The target is a DUF3805 domain-containing protein from Eubacteriales, possibly a single domain of it.

Target sequence: MQQNHNGYLNYELPESWCAEENEDQLVLYNPNGEGAMVLSFFNVLSNEMSLEEQIIVMAKKFLDKNAIKLKGSLILVNTEEGKTVLYGEGTTCDAWFMKLWLVAKKRKIVFATYESEQKTDEIKICDSIVNSFCFVYGNF

Starting antibody Fv, with heavy (H:) and light (L:) chains each numbered sequentially: VH: QVQLQQSAAELARPGASVKMSCKASGYTSDRYLIHWIKQRPGQGLEWIGYIDFRYGIKEYNQKFRDKTTLTADKSSSTAYMQLSSLTSEDSAVYYCARSRSRKSPIEYWGQGTLVTVSA VL: QAVVTQESALTTSPGETVTLTCRSSTGAVTTGNYANWVQEKPDHLFTGLIGGTSNRVPGVPARFSGSLIGDKAALTITGAQTEDEAIYFCALIINAQWVFGGGTKLTVL

Structure prediction before any mutation:
């Protein structure tokens, strides 16, 4: 089911999932599920770094600030639709599972995280939601 | 050690509202939920709902949706439950209890807040 | 409206094994109901014992175990002790909501 967040992002959300705003973030979750996905929205303000460099810096700062231990490395891909995607997974200091995605195009960045007590099959649904991200731009 | 301290007993008249609190201590993470549970004399436990401190997710038992309002203050680690339009059916002990997530054990319980509604 | 049903009362003796059960009106209890067991001692002292069917809360004695038996969730106390005399509630997640049973009064004589 297609959703629009504040004229910023279109995305596909399964019918069993809910979307709720919490402060400046969008929380996506299945009430019958085990974890929650959080989306944070950013506009690029500097031209000093490439979009790829900016999302790598953002991801590394987030991992350090939250004491997230990566499983493996961050993976960077560029899609045919012009999106740059950085993603990875790991564990929190409380031993929770976490996956993160930074999805960027032009001057917009969505920072998505999913957390659950342990890795679940919900992660496949989260990947599908993130893959559906389509940025909304005004009159162009 | 994790502790849940609930606010003092309330004596109220029909039609009034009361707001009770549940302060969590002894836990440094914000990855937890506070459940609210009602116990009337001679009856079992009724789950009212929960509030998630980290994500702000709230869920209510539909029976209590029009009766209760759940809120939280993350900075003070305190959850609140407001009961509105009180009747004698609302006279009960109300417990808060903590779990780490929606599906995890409901592990630590507060001491309860007695609400007495009398004309 | 889902109903969760428990034995009203059970009696055992110190050292005996006793099993309490928890049934759902909506069908067989599975791991997807995340069965919880909570102990109530005198003066409304509530302590979580088991969640997720079989996961013991830290600090709970090993004599308490949770399982599925047939269509029901079960709490087994292996080698019951006199201090285990209490009321035991089960709770199940049904359609994203917690539903408590009526509680089982366990007497240890």
């Amino acid at each position: 089911m297609q959703q629009n967040h504040n004229g910023y992002l279109n995305y596909e959300l399964p019918e069993s999932w809910c979307a709720e705003e919490n402060e400046d973030q969008l929380v996506l979750y299945n009430p019958n599920g085990e974890g929650a996905m959080v989306l944070s929205f950013f506009n690029v303000l500097s031209n000093e770094m490439s979009l790829e460099e900016q999302i790598i810096v953002m991801a590394k700062k987030f991992l350090d600030k939250n004491a997230i231990k990566l499983k493996g490395s961050l993976i960077l891909v560029n899609t045919e639709e012009g999106k740059t995607v950085l993603y990875g997974e790991g564990t929190t200091c409380d031993a929770w599972f976490m996956k993160l995605w930074l999805v960027a195009k032009k001057r917009k960045i969505v920072f998505a995280t999913y957390e659950s007590e342990q890795k679940t099959d919900e992660i496949k649904i989260c990947d599908s939601i993130v893959n559906s991200f389509c940025f909304v731009y005004g009159n162009f | 050690q994790v502790q849940l301290q609930q606010s003092a007993a309330e004596l109220a008249r029909p039609g009034a509202s009361v707001k009770m609190s549940c302060k969590a201590s002894g836990y440094t993470s914000d990855r937890y939920l506070i459940h609210w549970i009602k116990q009337r004399p001679g009856q079992g436990l009724e789950w009212i709902g929960y509030i998630d401190f980290r994500y702000g997710i709230k869920e209510y038992n539909q029976k209590f949706r029009d009766k209760t309002t759940l809120t939280a203050d993350k900075s003070s680690s305190t959850a609140y439950m407001q009961l509105s339009s009180l009747t004698s059916e609302d006279s009960a002990v109300y417990y808060c209890a903590r779990s780490r997530s929606r599906k995890s054990p409901i592990e630590y319980w507060g001491q309860g807040t007695l609400v007495t509604v009398s004309a | 409206q889902a109903v969760v049903t428990q034995e009203s009362a059970l009696t055992t003796s110190p050292g005996e094994t006793v099993t309490l059960t928890c049934r759902s009106s909506t069908g067989a209890v599975t791991t997807g109901n995340y069965a919880n067991w909570v102990q109530e001692k005198p003066d409304h002292l509530f302590t979580g014992l088991i969640g997720g069917t079989s996961n013991r809360v830290p600090g709970v004695p090993a004599r308490f175990s949770g399982s599925l038996i047939g269509d029901k969730a079960a709490l087994t106390i292996t080698g019951a002790q006199t201090e285990d005399e209490a009321i035991y509630f089960c709770a199940l997640i049904i359609n994203a909501q917690w539903v408590f049973g009526g509680g089982t009064k366990l007497t240890v004589l």

Every structure and binding outcome here is a computed prediction, not an assay result.

## H:Arg31 and H:Ser104

The first design changes H:arginine 31 to leucine and H:serine 104 to arginine. H:Arg31 rests on the target's Thr92 and Trp96 and forms salt bridges with Asp94 and Glu115, while H:Ser104 grazes Glu117. Is this a stronger binder than the starting antibody, the current lead?

No, it is predicted to be far weaker, with no reliable placement on the target. Leucine cannot pair with acidic side chains, which may matter, but either replacement could be responsible.

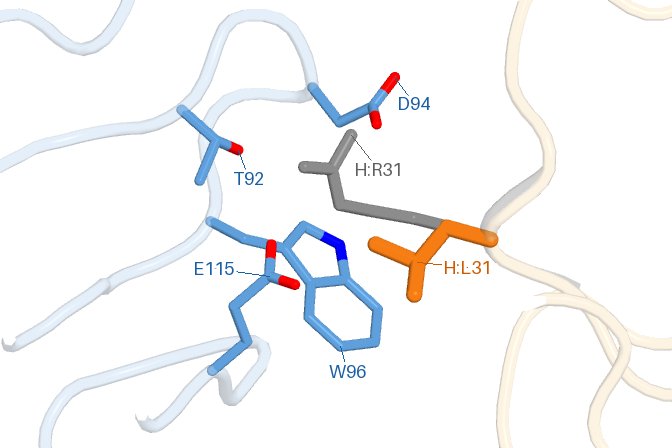
H:arginine 31 to leucine beside target Thr92, Asp94, Trp96 and Glu115, with the old side chain gray, the new one orange and the target blue. Each close-up shows one of several predicted models, with close polar atoms joined by dashes; the discussion ignores those that don't recur across predictions.

## H:Asp52 and L:Gln97

Neither residue touches the target consistently. Does changing H:aspartate 52 to phenylalanine and L:glutamine 97 to valine outperform the current lead?

No, their predicted binding is alike. H:Phe52 meets Trp96 and L:Val97 makes no lasting contact, while H:Arg102 and H:Lys103 lose some hold on the target's Asn30 to Glu34 loop. Gain and loss may cancel.

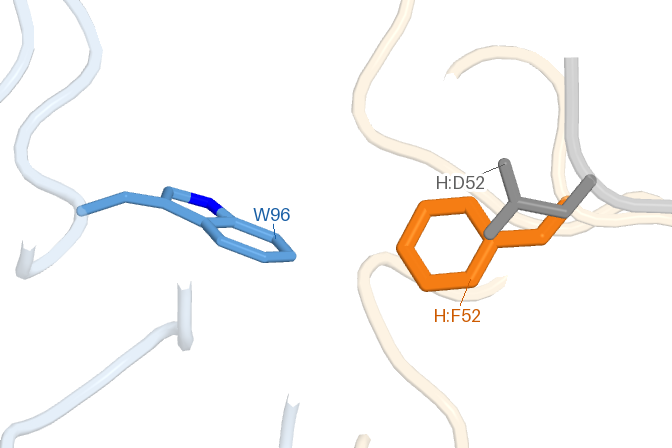
H:aspartate 52 to phenylalanine beside target Trp96.

## H:Ser29, H:Tyr55 and H:Ser101

Take H:serine 29 to valine, H:tyrosine 55 to alanine and H:serine 101 to lysine. The serines hydrogen-bond to Asp94 and Glu117 respectively. The tyrosine covers Ala36 and Val38, bonds to Glu115, and reaches Asn22 through its backbone. Do these replacements favour binding or disfavour it?

They heavily disfavour it in the prediction, leaving the complex uncertain. Losing both the ring and the hydroxyl groups plausibly costs too much, though the effects cannot be separated.

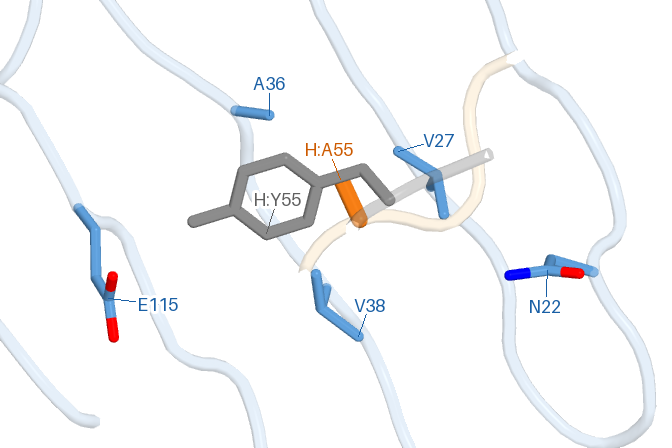
H:tyrosine 55 to alanine near target Asn22, Ala36, Val38 and Glu115.

## H:Ser29 and H:Ile57

H:Ser29 bonds to Asp94, and H:Ile57 lies against Val27 and Tyr29. Would H:serine 29 to lysine with H:isoleucine 57 to glutamine be a gain or a loss?

A large predicted loss, with no dependable binding arrangement. Polar glutamine may suit that hydrophobic patch poorly, or lysine may be too long to replace serine.

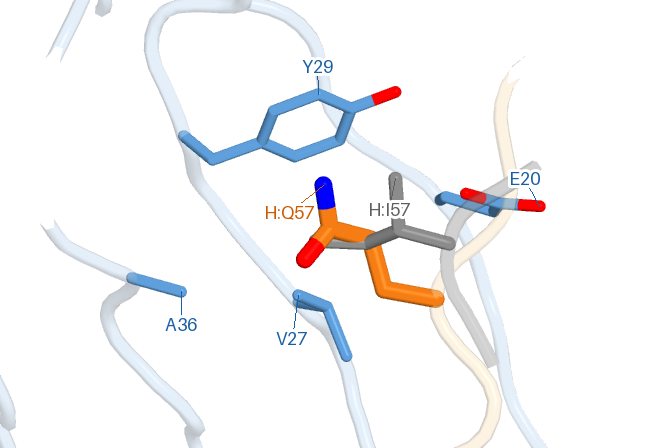
H:isoleucine 57 to glutamine near target Val27 and Tyr29.

## H:Lys103

This lysine lies along Asn32, Gly33 and Glu34, hydrogen-bonding to the Asn32 backbone. Is the antibody a worse binder after H:lysine 103 to histidine?

No, it is expected to bind about the same. Histidine still touches Asn32 and Gly33 and bonds to Glu34 instead, apparently an even exchange.

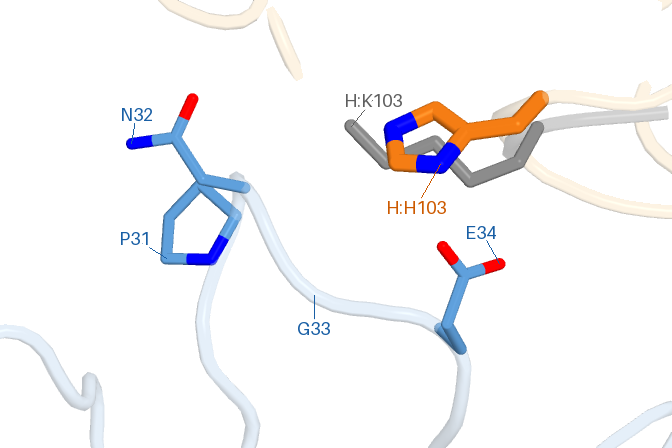
H:lysine 103 to histidine beside target Asn32, Gly33 and Glu34.

## H:Ile57 and H:Arg102

Now come H:isoleucine 57 to leucine and H:arginine 102 to tyrosine. The isoleucine contacts Val27 and Tyr29, and the arginine hydrogen-bonds to the backbone of Asn30, Gly33 and Gly35. Is this variant a stronger binder?

No, it is modelled as much weaker and cannot be positioned with confidence. Tyrosine lacks arginine's spread of hydrogen-bond donors, a likely cost, although leucine's different branching could also contribute.

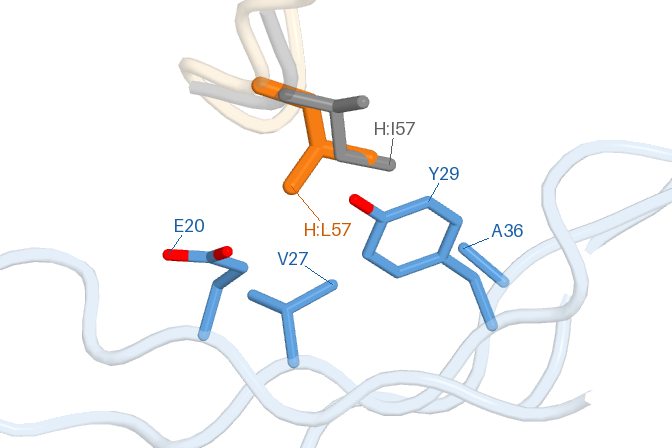
H:isoleucine 57 to leucine near target Val27 and Tyr29.

## H:Arg31

H:Arg31 spans Thr92, Trp96 and the acidic Asp94 and Glu115. Does H:arginine 31 to tyrosine outperform the current lead?

No, they are predicted to perform alike. Tyrosine sits against Asp94, Trp96 and Glu115 and hydrogen-bonds to Glu115, while H:Arg102 gains a bond to the Pro31 backbone. A positive charge therefore seems dispensable at H:31.

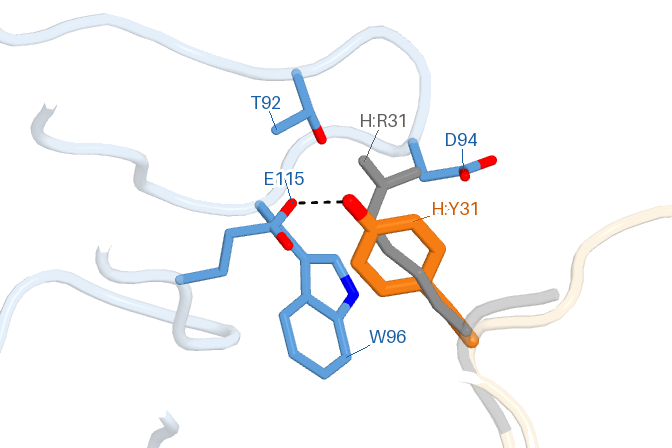
H:arginine 31 to tyrosine among target Thr92, Asp94, Trp96 and Glu115.

## H:Arg100

This arginine leans on Glu117 and forms a salt bridge with it. Does H:arginine 100 to asparagine favour binding or disfavour it?

Neither, the prediction suggests. Asparagine hydrogen-bonds to Glu117, which may be enough, even though H:Ser29 loses its bond to Asp94 and packing loosens at Thr92 and Glu117.

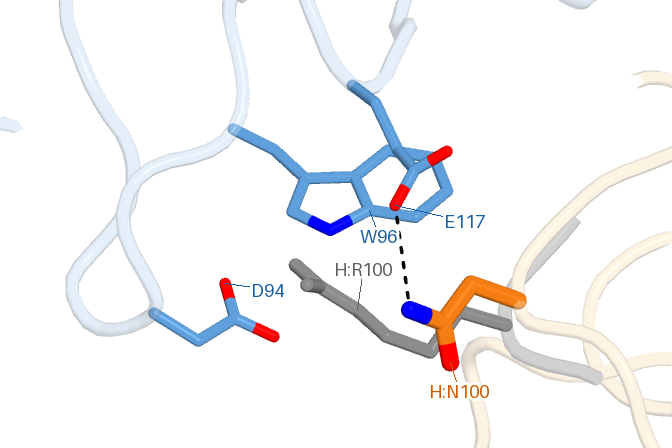
H:arginine 100 to asparagine near target Asp94, Trp96 and Glu117.

## H:Ser29, H:Tyr55 and H:Arg102

These residues engage, in turn, Asp94, the surface around Ala36 and Val38, and the loop backbone around Gly33. Would H:serine 29 to valine, H:tyrosine 55 to lysine and H:arginine 102 to valine be a gain or a loss?

A severe computed loss, with no trustworthy complex. Valine side chains cannot hydrogen-bond and lysine offers no flat ring, so several anchors probably go at once.

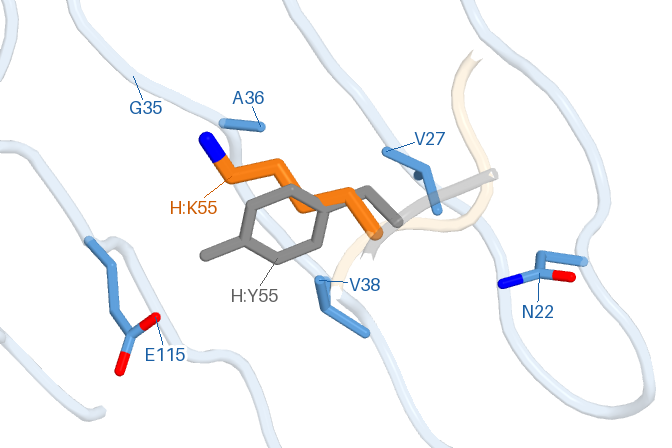
H:tyrosine 55 to lysine near target Asn22, Ala36, Val38 and Glu115.

## H:Arg31, H:Gly56 and H:Ser101

Consider H:arginine 31 to histidine, H:glycine 56 to asparagine and H:serine 101 to arginine. H:Arg31 bridges Asp94 and Glu115, the glycine brushes Asn22, and the serine bonds to Glu117. Is this a worse binder than the current lead?

Yes, far worse by prediction. H:His31 touches Trp96 and bonds to Glu115, but H:Asn56 only skims Glu20 and Asn22. H:Arg101 abandons Glu117, scarcely reaching Glu34 and Trp96, and H:Lys103 loses its packing against Glu34. Arginine may be too large for the serine's place, though this design cannot isolate that.

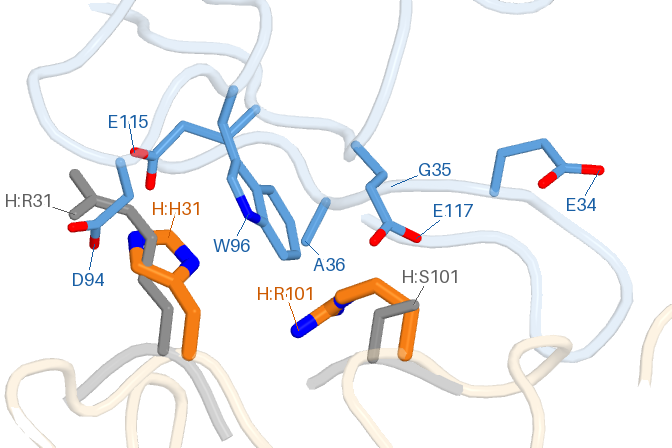
H:arginine 31 to histidine and H:serine 101 to arginine near target Glu34, Asp94, Trp96, Glu115 and Glu117.

## H:Arg54, H:Arg102 and H:Ser104

H:Arg54 pairs with Glu115, H:Arg102 holds the loop backbone, and H:Ser104 lightly meets Glu117. Do H:arginine 54 to serine, H:arginine 102 to serine and H:serine 104 to tyrosine make a stronger binder?

No, a far weaker one is predicted, and its position is unresolved. Serine is probably too short to reach either arginine's partners, and the tyrosine's role is unclear.

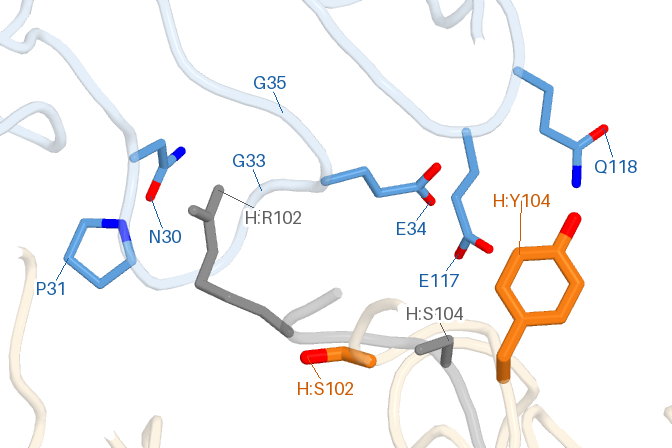
H:arginine 102 to serine and H:serine 104 to tyrosine, laid onto the earlier design's pose near target Asn30, Gly33, Gly35 and Glu117.

## H:Arg31 on its own

The current lead still has arginine against Thr92, Asp94, Trp96 and Glu115. Does H:arginine 31 to histidine, made alone, outperform it?

Yes, it outperforms in predicted binding and becomes the current lead. Histidine hydrogen-bonds to both Asp94 and Glu115 while resting on Trp96, and H:Ser29 settles against Asp94. A compact ring reaching both acids seems to fit better than arginine or tyrosine. Histidine's earlier poor showing thus points to the accompanying replacements at H:56 and H:101.

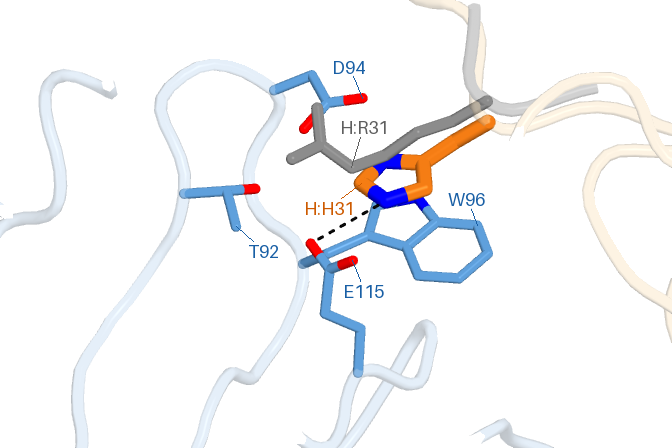
H:arginine 31 to histidine among target Thr92, Asp94, Trp96 and Glu115.

## H:Tyr55, H:Gly56 and L:Ile93

With H:His31 kept, take H:tyrosine 55 to phenylalanine, H:glycine 56 to leucine and L:isoleucine 93 to leucine. The tyrosine covers Ala36 and Val38 and bonds to Glu115 and Asn22, the glycine brushes Asn22, and the isoleucine has no regular contact. Do these replacements favour binding or disfavour it?

They favour it in the model, and all carry forward into the current lead. H:Phe55 lies against Ala36, Val38 and Glu115, H:Leu56 grazes Glu20 and Asn22, and L:Leu93 stays clear. H:Lys103 trades packing on Asn32 for a salt bridge with Glu34, and H:Glu59 meets Pro31. The ring at H:55 seems more important than its hydroxyl, but no single replacement can take the credit.

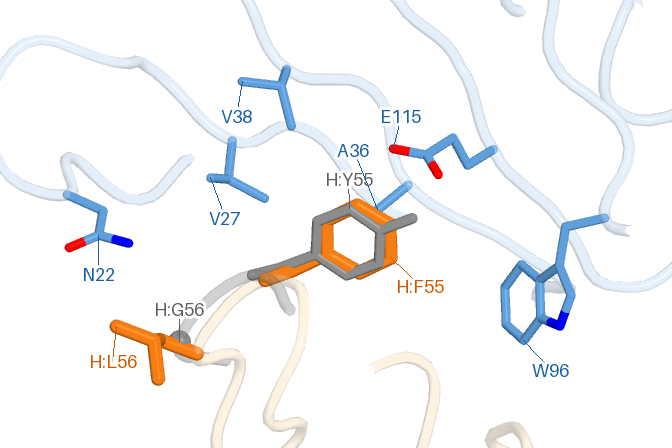
H:tyrosine 55 to phenylalanine and H:glycine 56 to leucine near target Asn22, Ala36, Val38 and Glu115.

## H:Asp52 and L:Ile94

Neither residue has a persistent target contact. Would H:aspartate 52 to phenylalanine with L:isoleucine 94 to histidine be a gain or a loss?

A predicted gain, and both are kept. H:Phe52 rests on Trp96 and H:His31 now reaches Thr92, while L:His94 makes no steady contact. H:Glu59 releases Tyr29 and Pro31, and H:Arg102 releases Asn30. Aromatic packing may help, but H:Phe52 also met Trp96 in a design that brought no gain. The changed surroundings or L:His94 may matter, and the contacts do not settle which.

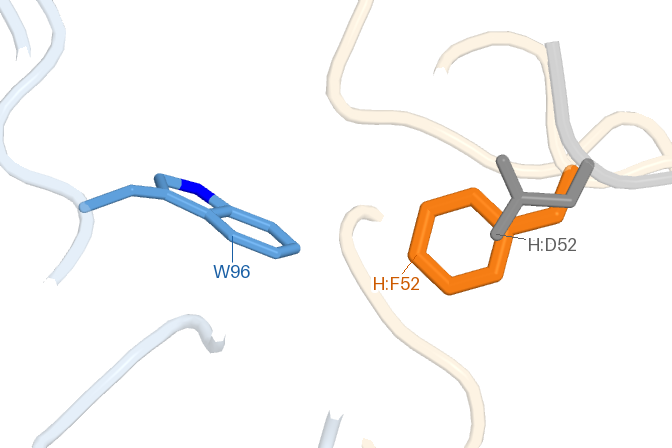
H:aspartate 52 to phenylalanine beside target Trp96.

## What the target wants

The best design overall carries H:His31, H:Phe52, H:Phe55, H:Leu56, L:Leu93 and L:His94. It has a confidently modelled interface and is predicted to bind far better than the start.

Its sequence: VH: QVQLQQSAAELARPGASVKMSCKASGYTSDHYLIHWIKQRPGQGLEWIGYIFFRFLIKEYNQKFRDKTTLTADKSSSTAYMQLSSLTSEDSAVYYCARSRSRKSPIEYWGQGTLVTVSA VL: QAVVTQESALTTSPGETVTLTCRSSTGAVTTGNYANWVQEKPDHLFTGLIGGTSNRVPGVPARFSGSLIGDKAALTITGAQTEDEAIYFCALLHNAQWVFGGGTKLTVL

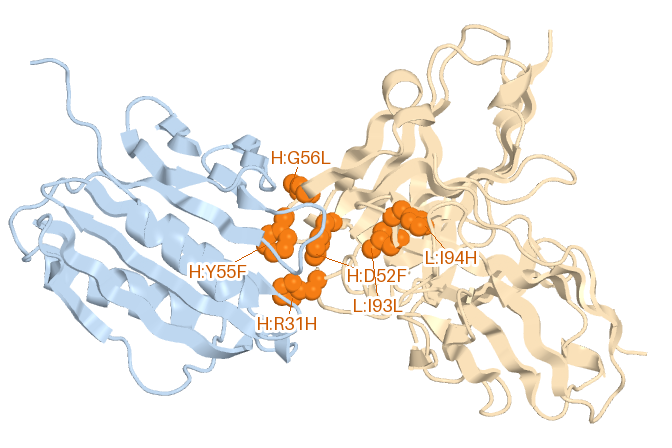
The whole final complex, target pale blue and binder pale orange, with side chains that differ from the start as orange spheres.

The predictions favour hydrogen-bond donors facing the target's acidic residues. Histidine at H:31, the only replacement shown to help alone, links Asp94 and Glu115. It is supported by H:Ser29 at Asp94, H:Arg54 at Glu115, and H:Arg100 and H:Ser101 at Glu117. Charge is not always needed, since asparagine serves at H:100.

On the strands, the favoured design uses hydrophobic side chains: H:Phe55 over Ala36 and Val38, H:Ile57 on Val27 and Tyr29, and H:Phe52 on Trp96. The Asn30 to Gly35 loop takes polar partners: H:Arg102 for its backbone, lysine or histidine at H:103, and L:Asn95 and the L:Ala96 backbone at Asn32.

The predictions discourage replacing H:Ser29, H:Arg54, H:Ile57 or H:Arg102, removing the ring at H:55, or enlarging H:Ser101 or H:Ser104. Each warning comes from combined replacements, so it marks a risk rather than an established individual cause.